# Fitting an antibody to the strands and helix of a PC4 domain

The surface this antibody covers has two parts: a patch of strands and loop, where lysines flank exposed hydrophobic side chains, and a helix rich in acidic residues. It belongs to a transcriptional coactivator p15 (PC4) C-terminal domain-containing protein. All structures and binding effects described here are computed, not measured.

Target sequence: MGKEVTFEIVKELGVLSEGKNGWTKQVNIVKWNNGKPKLDIRDWNEDRSKMGKGITLNYDDVQLLFDILEDCKDDLDI

Starting antibody Fv: VH: QVQLVQSGSELKKPGASVKVSCKASEYNIIDYPMNWVKQAPGQGFEWMGWIFRLLEETTYAQGFTGRFVFSLDTSVSTAYLQISSLKAEDTATYYCANQKRTWLGYWGQGTTVTVSS VL: DVVMTQTPPSLPVNPGEPASISCRSSQSLNPRIQPYLVHWYLQKPGQSPQLLIYKASNRASGVPDRFSGSGSGTDFTLKISWVEAEDVGVYFCSQSYRSRTTFGGGTKLEIK

Structure prediction before any mutation:
């Protein structure tokens, strides 16, 4: 009955890293609470029954983040 | 290489409707936005907006929020621009263009719509 | 609403001479980011537009190195170090920000 966060994985984009106990940091396109799809970077357990900390980026955020990372790739040695 | 092939030119009367198609090859019309651009005769470009299926977003530029509708048919990799209640001022060449980050990488050949009595 | 002011509107040049086209954005953004949002296109006579320069200074594939772009802040320039007959057409700048695109008014380059 209470408020429960719902999600739908619209598209799996990739896995950034593996953590302990089968957790991974994933990049996905996710619909939260039947909202519009957005890019989401978040830790998930193996079967996505549990979610960890993460961040959701809208399209403008994604475009600017890409340009910021490209601009500073020498600072990051990439 | 991305290719965008648009439907043929159209001659229409005021008040009619037109639907311009833009068939994409080597470009995923679900995962990337498709832009529409208007060029009136002898004029520059007006960006009309874009449709982005992956994020379920459609954006129309100011001045194009009424009679203009973008749509996609993903089964045939085709984008559409529909213009209803055609006016003389809609006489123009309409381009579809794929978006790469913030620029328009490849453009269709254009579809000229002529609205005359 | 962003306005891209492009000058000159018409640019007659002799073959072999340099050409310069200016574009100014009415919107002042973070100067480290704004050049990434500014692009140049060429529409040759009877053709659809083609990307010429992206992110202020990067030549698109197949664009000769006599074309160059530069700029910072709100002021951007396209240069042709020597004009050839095939360069005839209309040049447009654009700025794309917050998922919206604004084009400059265009510069018609003609051989004279």
């Amino acid at each position: 009955m209470g408020k429960e966060v719902t999600f739908e994985i619209v598209k799996e984009l990739g896995v950034l890293s593996e953590g302990k106990n089968g957790w991974t940091k994933q990049v996905n396109i996710v619909k939260w609470n039947n909202g519009k799809p957005k890019l989401d970077i978040r830790d998930w357990n193996e079967d996505r029954s549990k979610m960890g900390k993460g961040i959701t980026l809208n399209y403008d955020d994604v475009q600017l983040l890409f340009d910021i990372l490209e601009d500073c790739k020498d600072d990051l040695d990439i | 290489q991305v290719q965008l092939v648009q439907s043929g030119s159209e001659l229409k009367k005021p008040g009619a409707s037109v639907k311009v198609s833009c068939k994409a090859s080597e470009y995923n019309i679900i995962d990337y936005p498709m832009n529409w651009v208007k060029q009136a005769p002898g004029q520059g470009f007006e960006w009309m907006g874009w449709i982005f299926r992956l994020l379920e977003e459609t954006t129309y530029a100011q001045g194009f929020t009424g009679r203009f509708v973008f749509s996609l048919d993903t089964s045939v990799s085709t984008a559409y621009l529909q213009i209803s209640s055609l006016k003389a001022e809609d006489t123009a060449t309409y381009y579809c263009a794929n978006q790469k980050r913030t620029w328009l990488g490849y453009w269709g050949q254009g579809t000229t719509v002529t609205v005359s009595s | 609403d962003v306005v891209m002011t492009q000058t000159p509107p018409s640019l007659p040049v002799n073959p072999g001479e340099p050409a310069s086209i200016s574009c100014r954005s009415s919107q002042s953004l973070n100067p480290r980011i704004q050049p990434y949002l500014v692009h140049w296109y060429l529409q040759k006579p009877g053709q659809s537009p083609q990307l010429l320069i992206y992110k202020a200074s990067n030549r698109a594939s197949g664009v000769p190195d006599r074309f160059s772009g530069s700029g910072s802040g709100t002021d951007f320039t396209l240069k042709i170090s020597w004009v050839e007959a095939e360069d005839v057409g209309v040049y447009f700048c654009s700025q794309s920000y917050r998922s919206r695109t604004t084009f400059g008014g265009g510069t018609k380059l003609e051989i004279k």

Numbering is sequential along each chain. H: and L: mark the antibody's heavy and light chains, and target residues carry no prefix.

At the start, CDR-H1 and CDR-H2 cover Lys11, Ile29, Lys31, Pro37 and Tyr59, while CDR-H3 and the light chain follow the helix from Asp60 to Asp71. Each trial makes two substitutions in the working design, the best one so far.

## CDR-H2 and the strands

What do H:Leu55Met and H:Glu57Gln do? The leucine rests on Ile29, Pro37 and Tyr59, while the glutamate grazes Lys36.

Result: Computed binding goes up, and both substitutions join the working design. The methionine keeps Ile29 and Pro37 and trades Tyr59 for Lys38, while the glutamine makes no lasting contact. A longer hydrophobic side chain may suit this patch, though removing a charge could also matter.

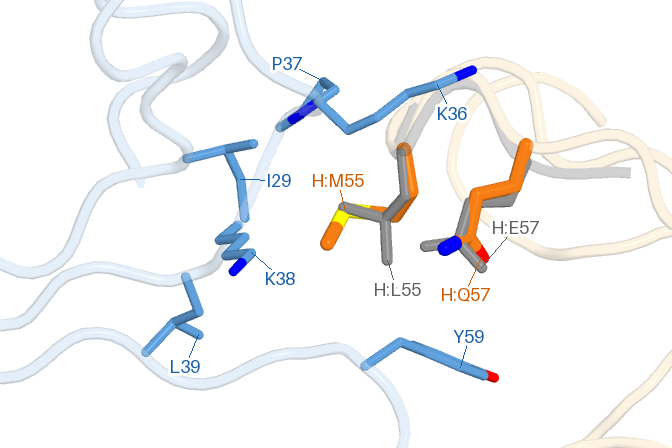
H:Leu55Met and H:Glu57Gln near Ile29, Lys36, Pro37 and Lys38, with old side chains gray, new ones orange and target residues blue. In every panel, a dashed line is a polar contact in that particular model; a bond that most other predictions lack is treated as absent in the text.

How does the design respond to H:Leu54Ser and H:Glu56Arg? The leucine lies against Lys11 and Ile29. The glutamate forms a salt bridge with Lys31, makes a backbone hydrogen bond to Lys36 and touches Pro37.

Result: The variant is predicted to bind far more weakly and has no reliable pose. Serine probably gives up hydrophobic packing, and arginine would face a like charge in Lys31.

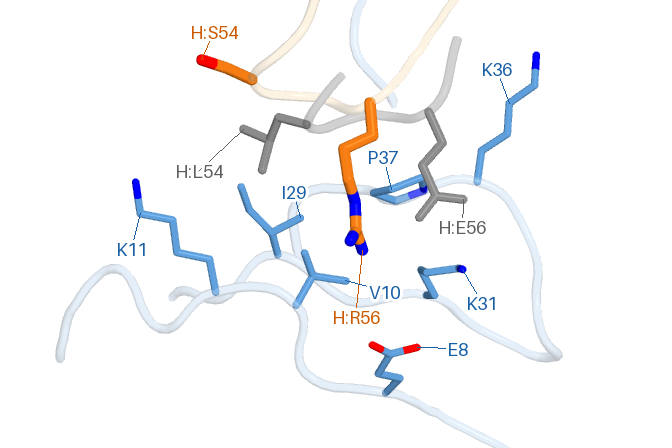
H:Leu54Ser and H:Glu56Arg with Lys11, Ile29, Lys31 and Pro37.

## Around Tyr59 and Asp60

What about L:Ile33Val with L:Ser99Lys? The isoleucine brushes Leu64, and the serine hydrogen-bonds to Asp60.

Result: Computed binding goes down sharply, and the antibody cannot be placed with confidence. Lysine complements Asp60 in charge, but may fit poorly where a short hydroxyl serves.

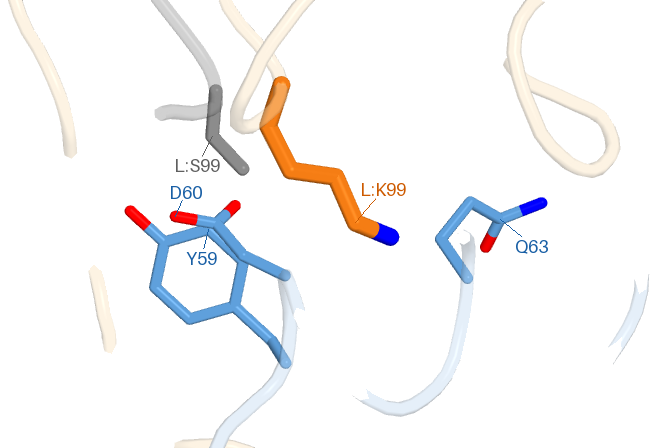
L:Ser99Lys with Tyr59, Asp60 and Gln63.

What happens with H:Phe52Asn and L:Ile33Leu? The phenylalanine sits against Tyr59, and the isoleucine just reaches Leu64.

Result: The pair is predicted to be harmful, leaving the pose uncertain. A small polar amide is probably a poor replacement for a ring against Tyr59.

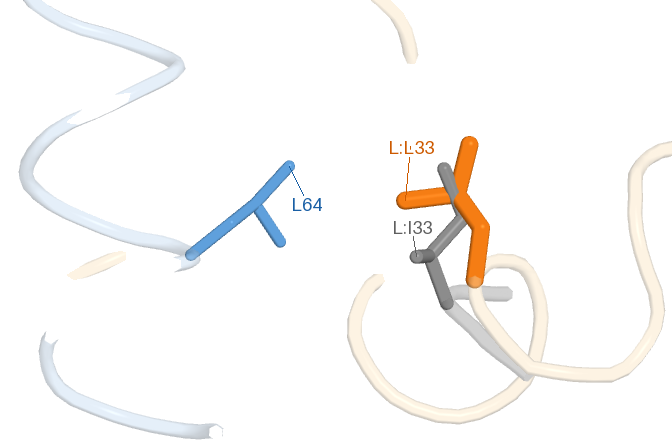
L:Ile33Leu with Leu64.

How do H:Pro33Arg and H:Phe52Leu fare? Both original residues lean on Tyr59.

Result: Computed binding goes down, with no dependable pose. The proline and phenylalanine rings may offer Tyr59 a firm seat that flexible side chains cannot.

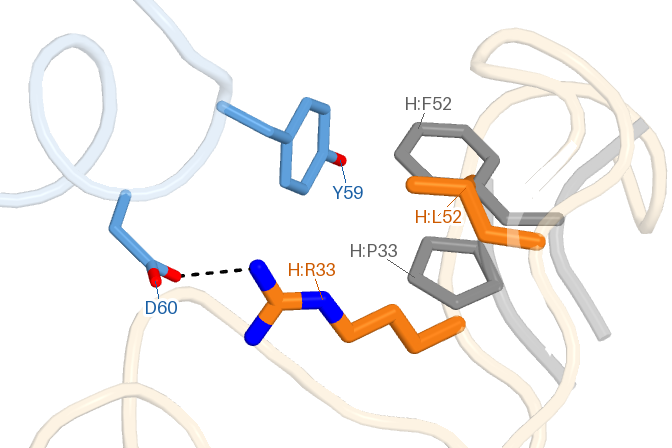
H:Pro33Arg and H:Phe52Leu with Tyr59 and Asp60.

What follows from H:Leu54Lys and L:Ser99Val? The leucine covers Lys11 and Ile29, and the serine bonds to Asp60.

Result: The design is predicted to bind much more weakly, and its placement is unclear. Lysine may be repelled by Lys11, and valine has no hydroxyl to offer Asp60.

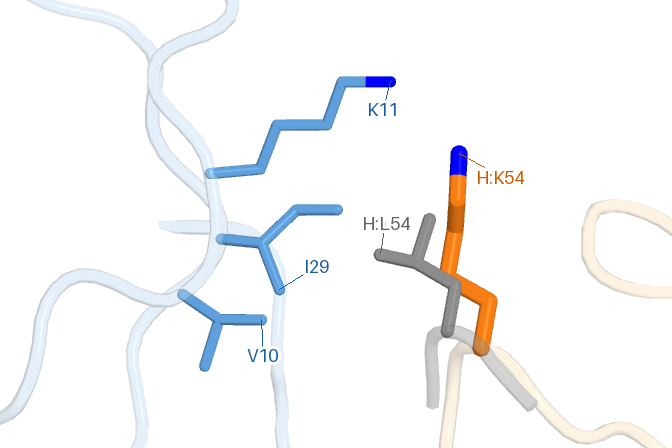
H:Leu54Lys with Val10, Lys11 and Ile29.

What if H:Phe52Val accompanies H:Leu54Phe? This removes a ring beside Tyr59 and adds one where leucine meets Lys11 and Ile29.

Result: The combination is predicted to be very harmful, and no convincing pose emerges. Both positions stay hydrophobic, which suggests that size and shape matter too.

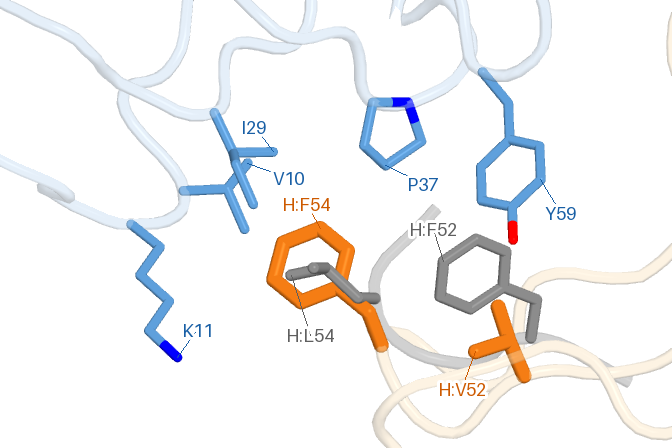
H:Phe52Val and H:Leu54Phe with Lys11, Ile29 and Tyr59.

## The acidic helix

What is the effect of H:Leu54Val and H:Arg101Asp? The leucine touches Lys11 and Ile29. The arginine lies on Phe66 and forms salt bridges with Asp67 and Glu70.

Result: Computed binding goes down steeply, without a trustworthy pose. The acidic helix probably repels aspartate, and the shorter valine may add to the loss.

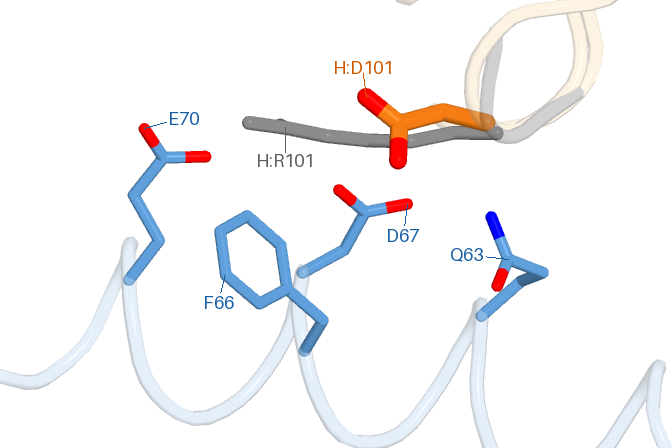
H:Arg101Asp, laid onto the earlier design's pose, with Phe66, Asp67 and Glu70.

Do L:Tyr36Lys and L:Leu37Ile change anything? The tyrosine spans Leu64, Asp67 and Asp71, hydrogen-bonding to Asp71, while the leucine skims Leu64.

Result: The pair is predicted to be harmless but no better, so the working design stands. Lysine touches Asp67 and forms a salt bridge with Asp71, and isoleucine has no consistent contact. The charge pairing may roughly repay the loss of the ring.

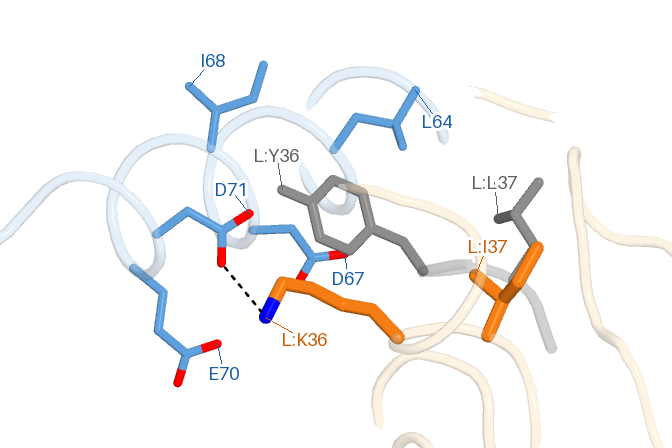
L:Tyr36Lys and L:Leu37Ile with Leu64, Asp67 and Asp71.

What comes of L:Ile33Leu with L:Leu37Arg? Both existing residues make only glancing contact with Leu64.

Result: The variant is predicted to bind more tightly and becomes the working design. L:Leu33 settles against Asp67, Ile68 and Asp71, L:Arg37 forms a salt bridge with Asp67, and L:Ser99 gains a hydrogen bond to Gln63. Engaging two nearly idle positions probably explains the gain. It also hints that H:Phe52Asn caused the loss when paired with L:Ile33Leu earlier.

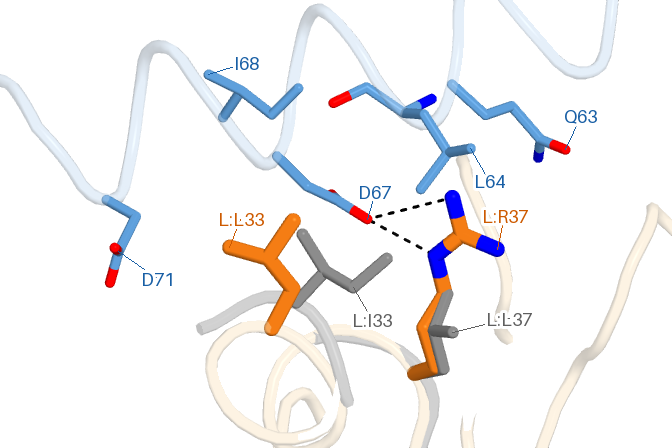
L:Ile33Leu and L:Leu37Arg with Asp67, Ile68 and Asp71, the old binder laid onto the new pose.

Where do L:Leu33Lys and L:Ser99Tyr lead? The leucine contacts Asp67, Ile68 and Asp71, and the serine hydrogen-bonds to Asp60 and Gln63.

Result: Computed binding goes down. Tyrosine lies against Tyr59, Asp60 and Gln63 but bonds only to Gln63, and lysine finds no stable partner. H:Asp31 and L:Pro35 gain some packing, yet L:Arg32 loses its salt bridge to Asp71, and L:Tyr36 its hydrogen bond there and its contact with Asp67. A loosened CDR-L1 is the likely cost.

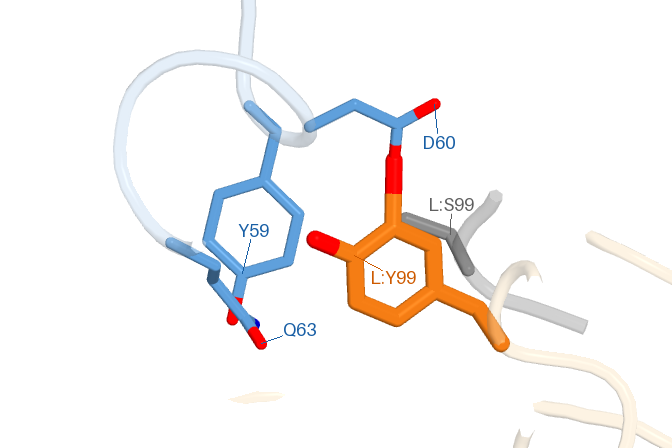
L:Ser99Tyr with Tyr59, Asp60 and Gln63.

## Across strands and helix

How do H:Leu54Ile and L:Arg37Lys compare with the working design? Here the leucine touches Lys11, and the arginine pairs with Asp67.

Result: The substitutions are predicted to be harmful. Isoleucine reaches both Lys11 and Ile29, but lysine loses the salt bridge and merely grazes Leu64. That loss is the likelier cause, suggesting that arginine's reach and shape count alongside its charge.

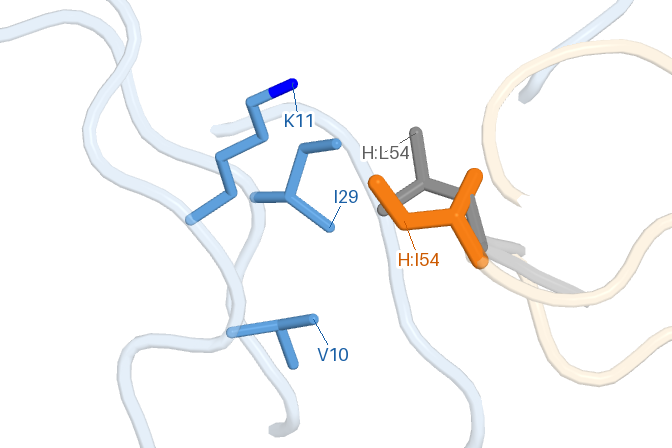
H:Leu54Ile with Val10, Lys11 and Ile29.

What about H:Phe52Val and H:Leu54Thr? The outgoing residues rest on Tyr59 and Lys11, respectively.

Result: This variant is predicted to bind far more weakly, and its pose is unresolved. Both short, branched side chains may fail to reach the target.

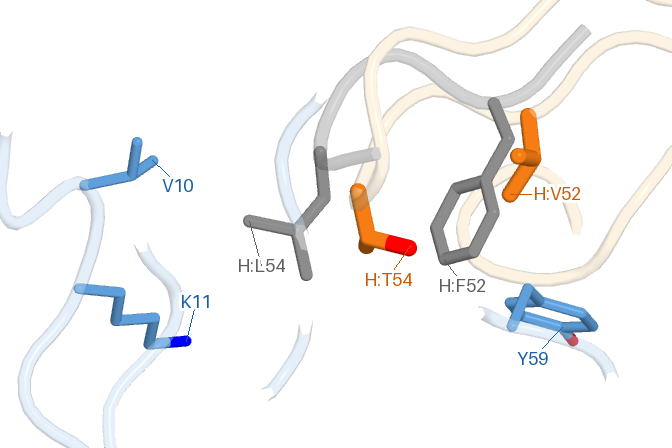
H:Phe52Val and H:Leu54Thr with Val10, Lys11 and Tyr59.

What do H:Pro33Lys and H:Phe52Tyr bring? Both replace residues that press against Tyr59.

Result: Computed binding goes down a long way. Both new residues still touch Tyr59, and H:Met55 gains contact with Pro37, so the contacts do not explain the drop.

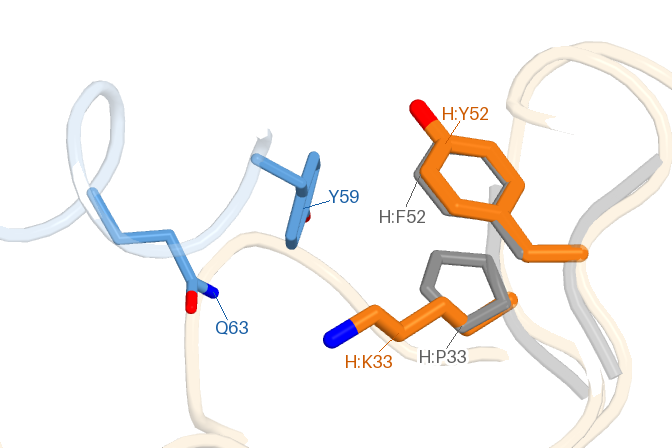
H:Pro33Lys and H:Phe52Tyr with Tyr59 and Gln63.

How does the interface take H:Glu56Ile and L:Tyr36Arg? The glutamate pairs with Lys31 and touches Pro37. The tyrosine runs along Asp67, Glu70 and Asp71, hydrogen-bonding to Asp71.

Result: The pair is predicted to be strongly harmful. Arginine keeps the helix packing and forms salt bridges with Glu70 and Asp71, while isoleucine retains only Pro37. Since lysine at light-chain position 36 appears tolerated, the lost Lys31 bridge is the main suspect.

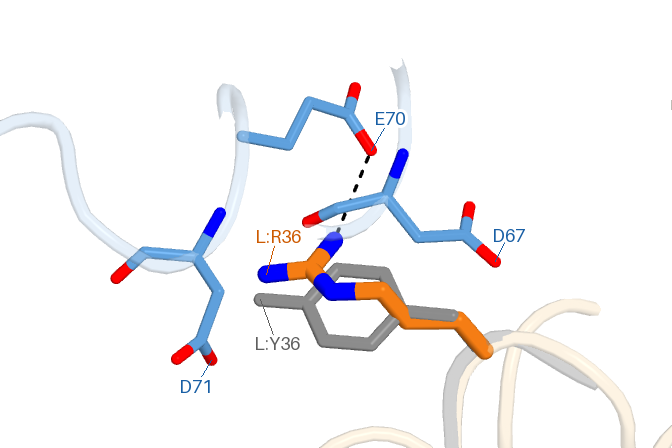
L:Tyr36Arg with Asp67, Glu70 and Asp71.

What happens with H:Met55Phe and H:Gly105Leu? The methionine lies on Ile29 and Lys38, and the glycine has no regular contact with the target.

Result: Computed binding goes up, and both substitutions are kept. Phenylalanine holds Ile29 and Lys38 and also reaches Tyr59, plausibly linking the strand patch to the helix. The leucine makes no persistent contact, though an indirect contribution remains possible.

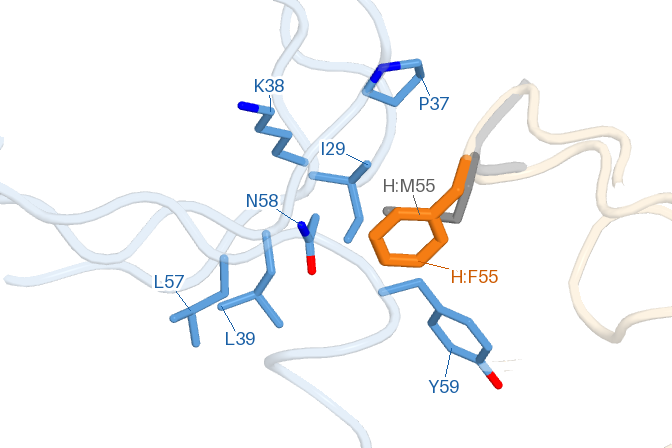
H:Met55Phe with Ile29, Pro37, Lys38 and Tyr59.

## The whole interface

This working design is the best overall and is predicted to bind far more tightly than the start, with a confidently modelled interface. It carries H:Leu55Phe, H:Glu57Gln, H:Gly105Leu, L:Ile33Leu and L:Leu37Arg.

Final design: VH: QVQLVQSGSELKKPGASVKVSCKASEYNIIDYPMNWVKQAPGQGFEWMGWIFRLFEQTTYAQGFTGRFVFSLDTSVSTAYLQISSLKAEDTATYYCANQKRTWLLYWGQGTTVTVSS VL: DVVMTQTPPSLPVNPGEPASISCRSSQSLNPRLQPYRVHWYLQKPGQSPQLLIYKASNRASGVPDRFSGSGSGTDFTLKISWVEAEDVGVYFCSQSYRSRTTFGGGTKLEIK

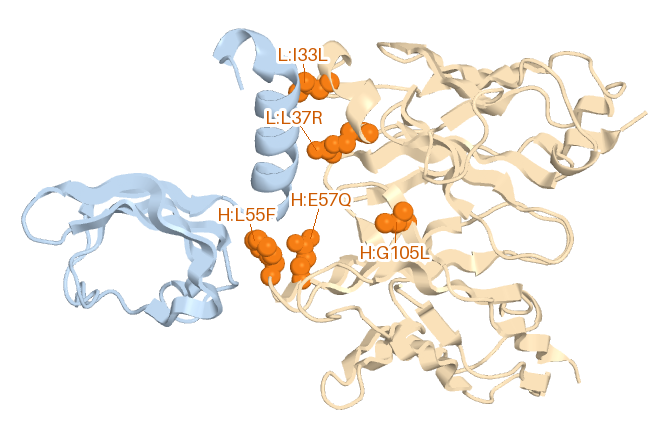
The final complex, with the target pale blue, the binder pale orange and side chains that differ from the start as orange spheres.

Because substitutions come in pairs, preferences at single positions are inferences. Around Ile29 and Tyr59, the predictions favor closely fitted hydrophobic side chains: H:Pro33, H:Trp50 and H:Phe52 against the tyrosine, H:Leu54 across Lys11 and Ile29, and a large residue such as H:Phe55 between strands and helix. At the rim they favor acids, with H:Asp31 facing Lys11 and H:Glu56 facing Lys31.

Along the helix, they favor positive charges that reach a partner: H:Arg101 at Asp67 and Glu70, L:Arg37 at Asp67, L:Lys55 at Glu70 and L:Arg32 at Asp71. L:Leu33 supplies packing, light-chain position 36 appears to accept tyrosine or lysine, and the small hydroxyl of L:Ser99 suits Asp60 and Gln63.

The predictions argue against reshaping H:Pro33, H:Phe52 or H:Leu54, enlarging L:Ser99, giving up the salt bridges of H:Glu56, H:Arg101 or L:Arg37, and adding lysine simply because an acid lies nearby.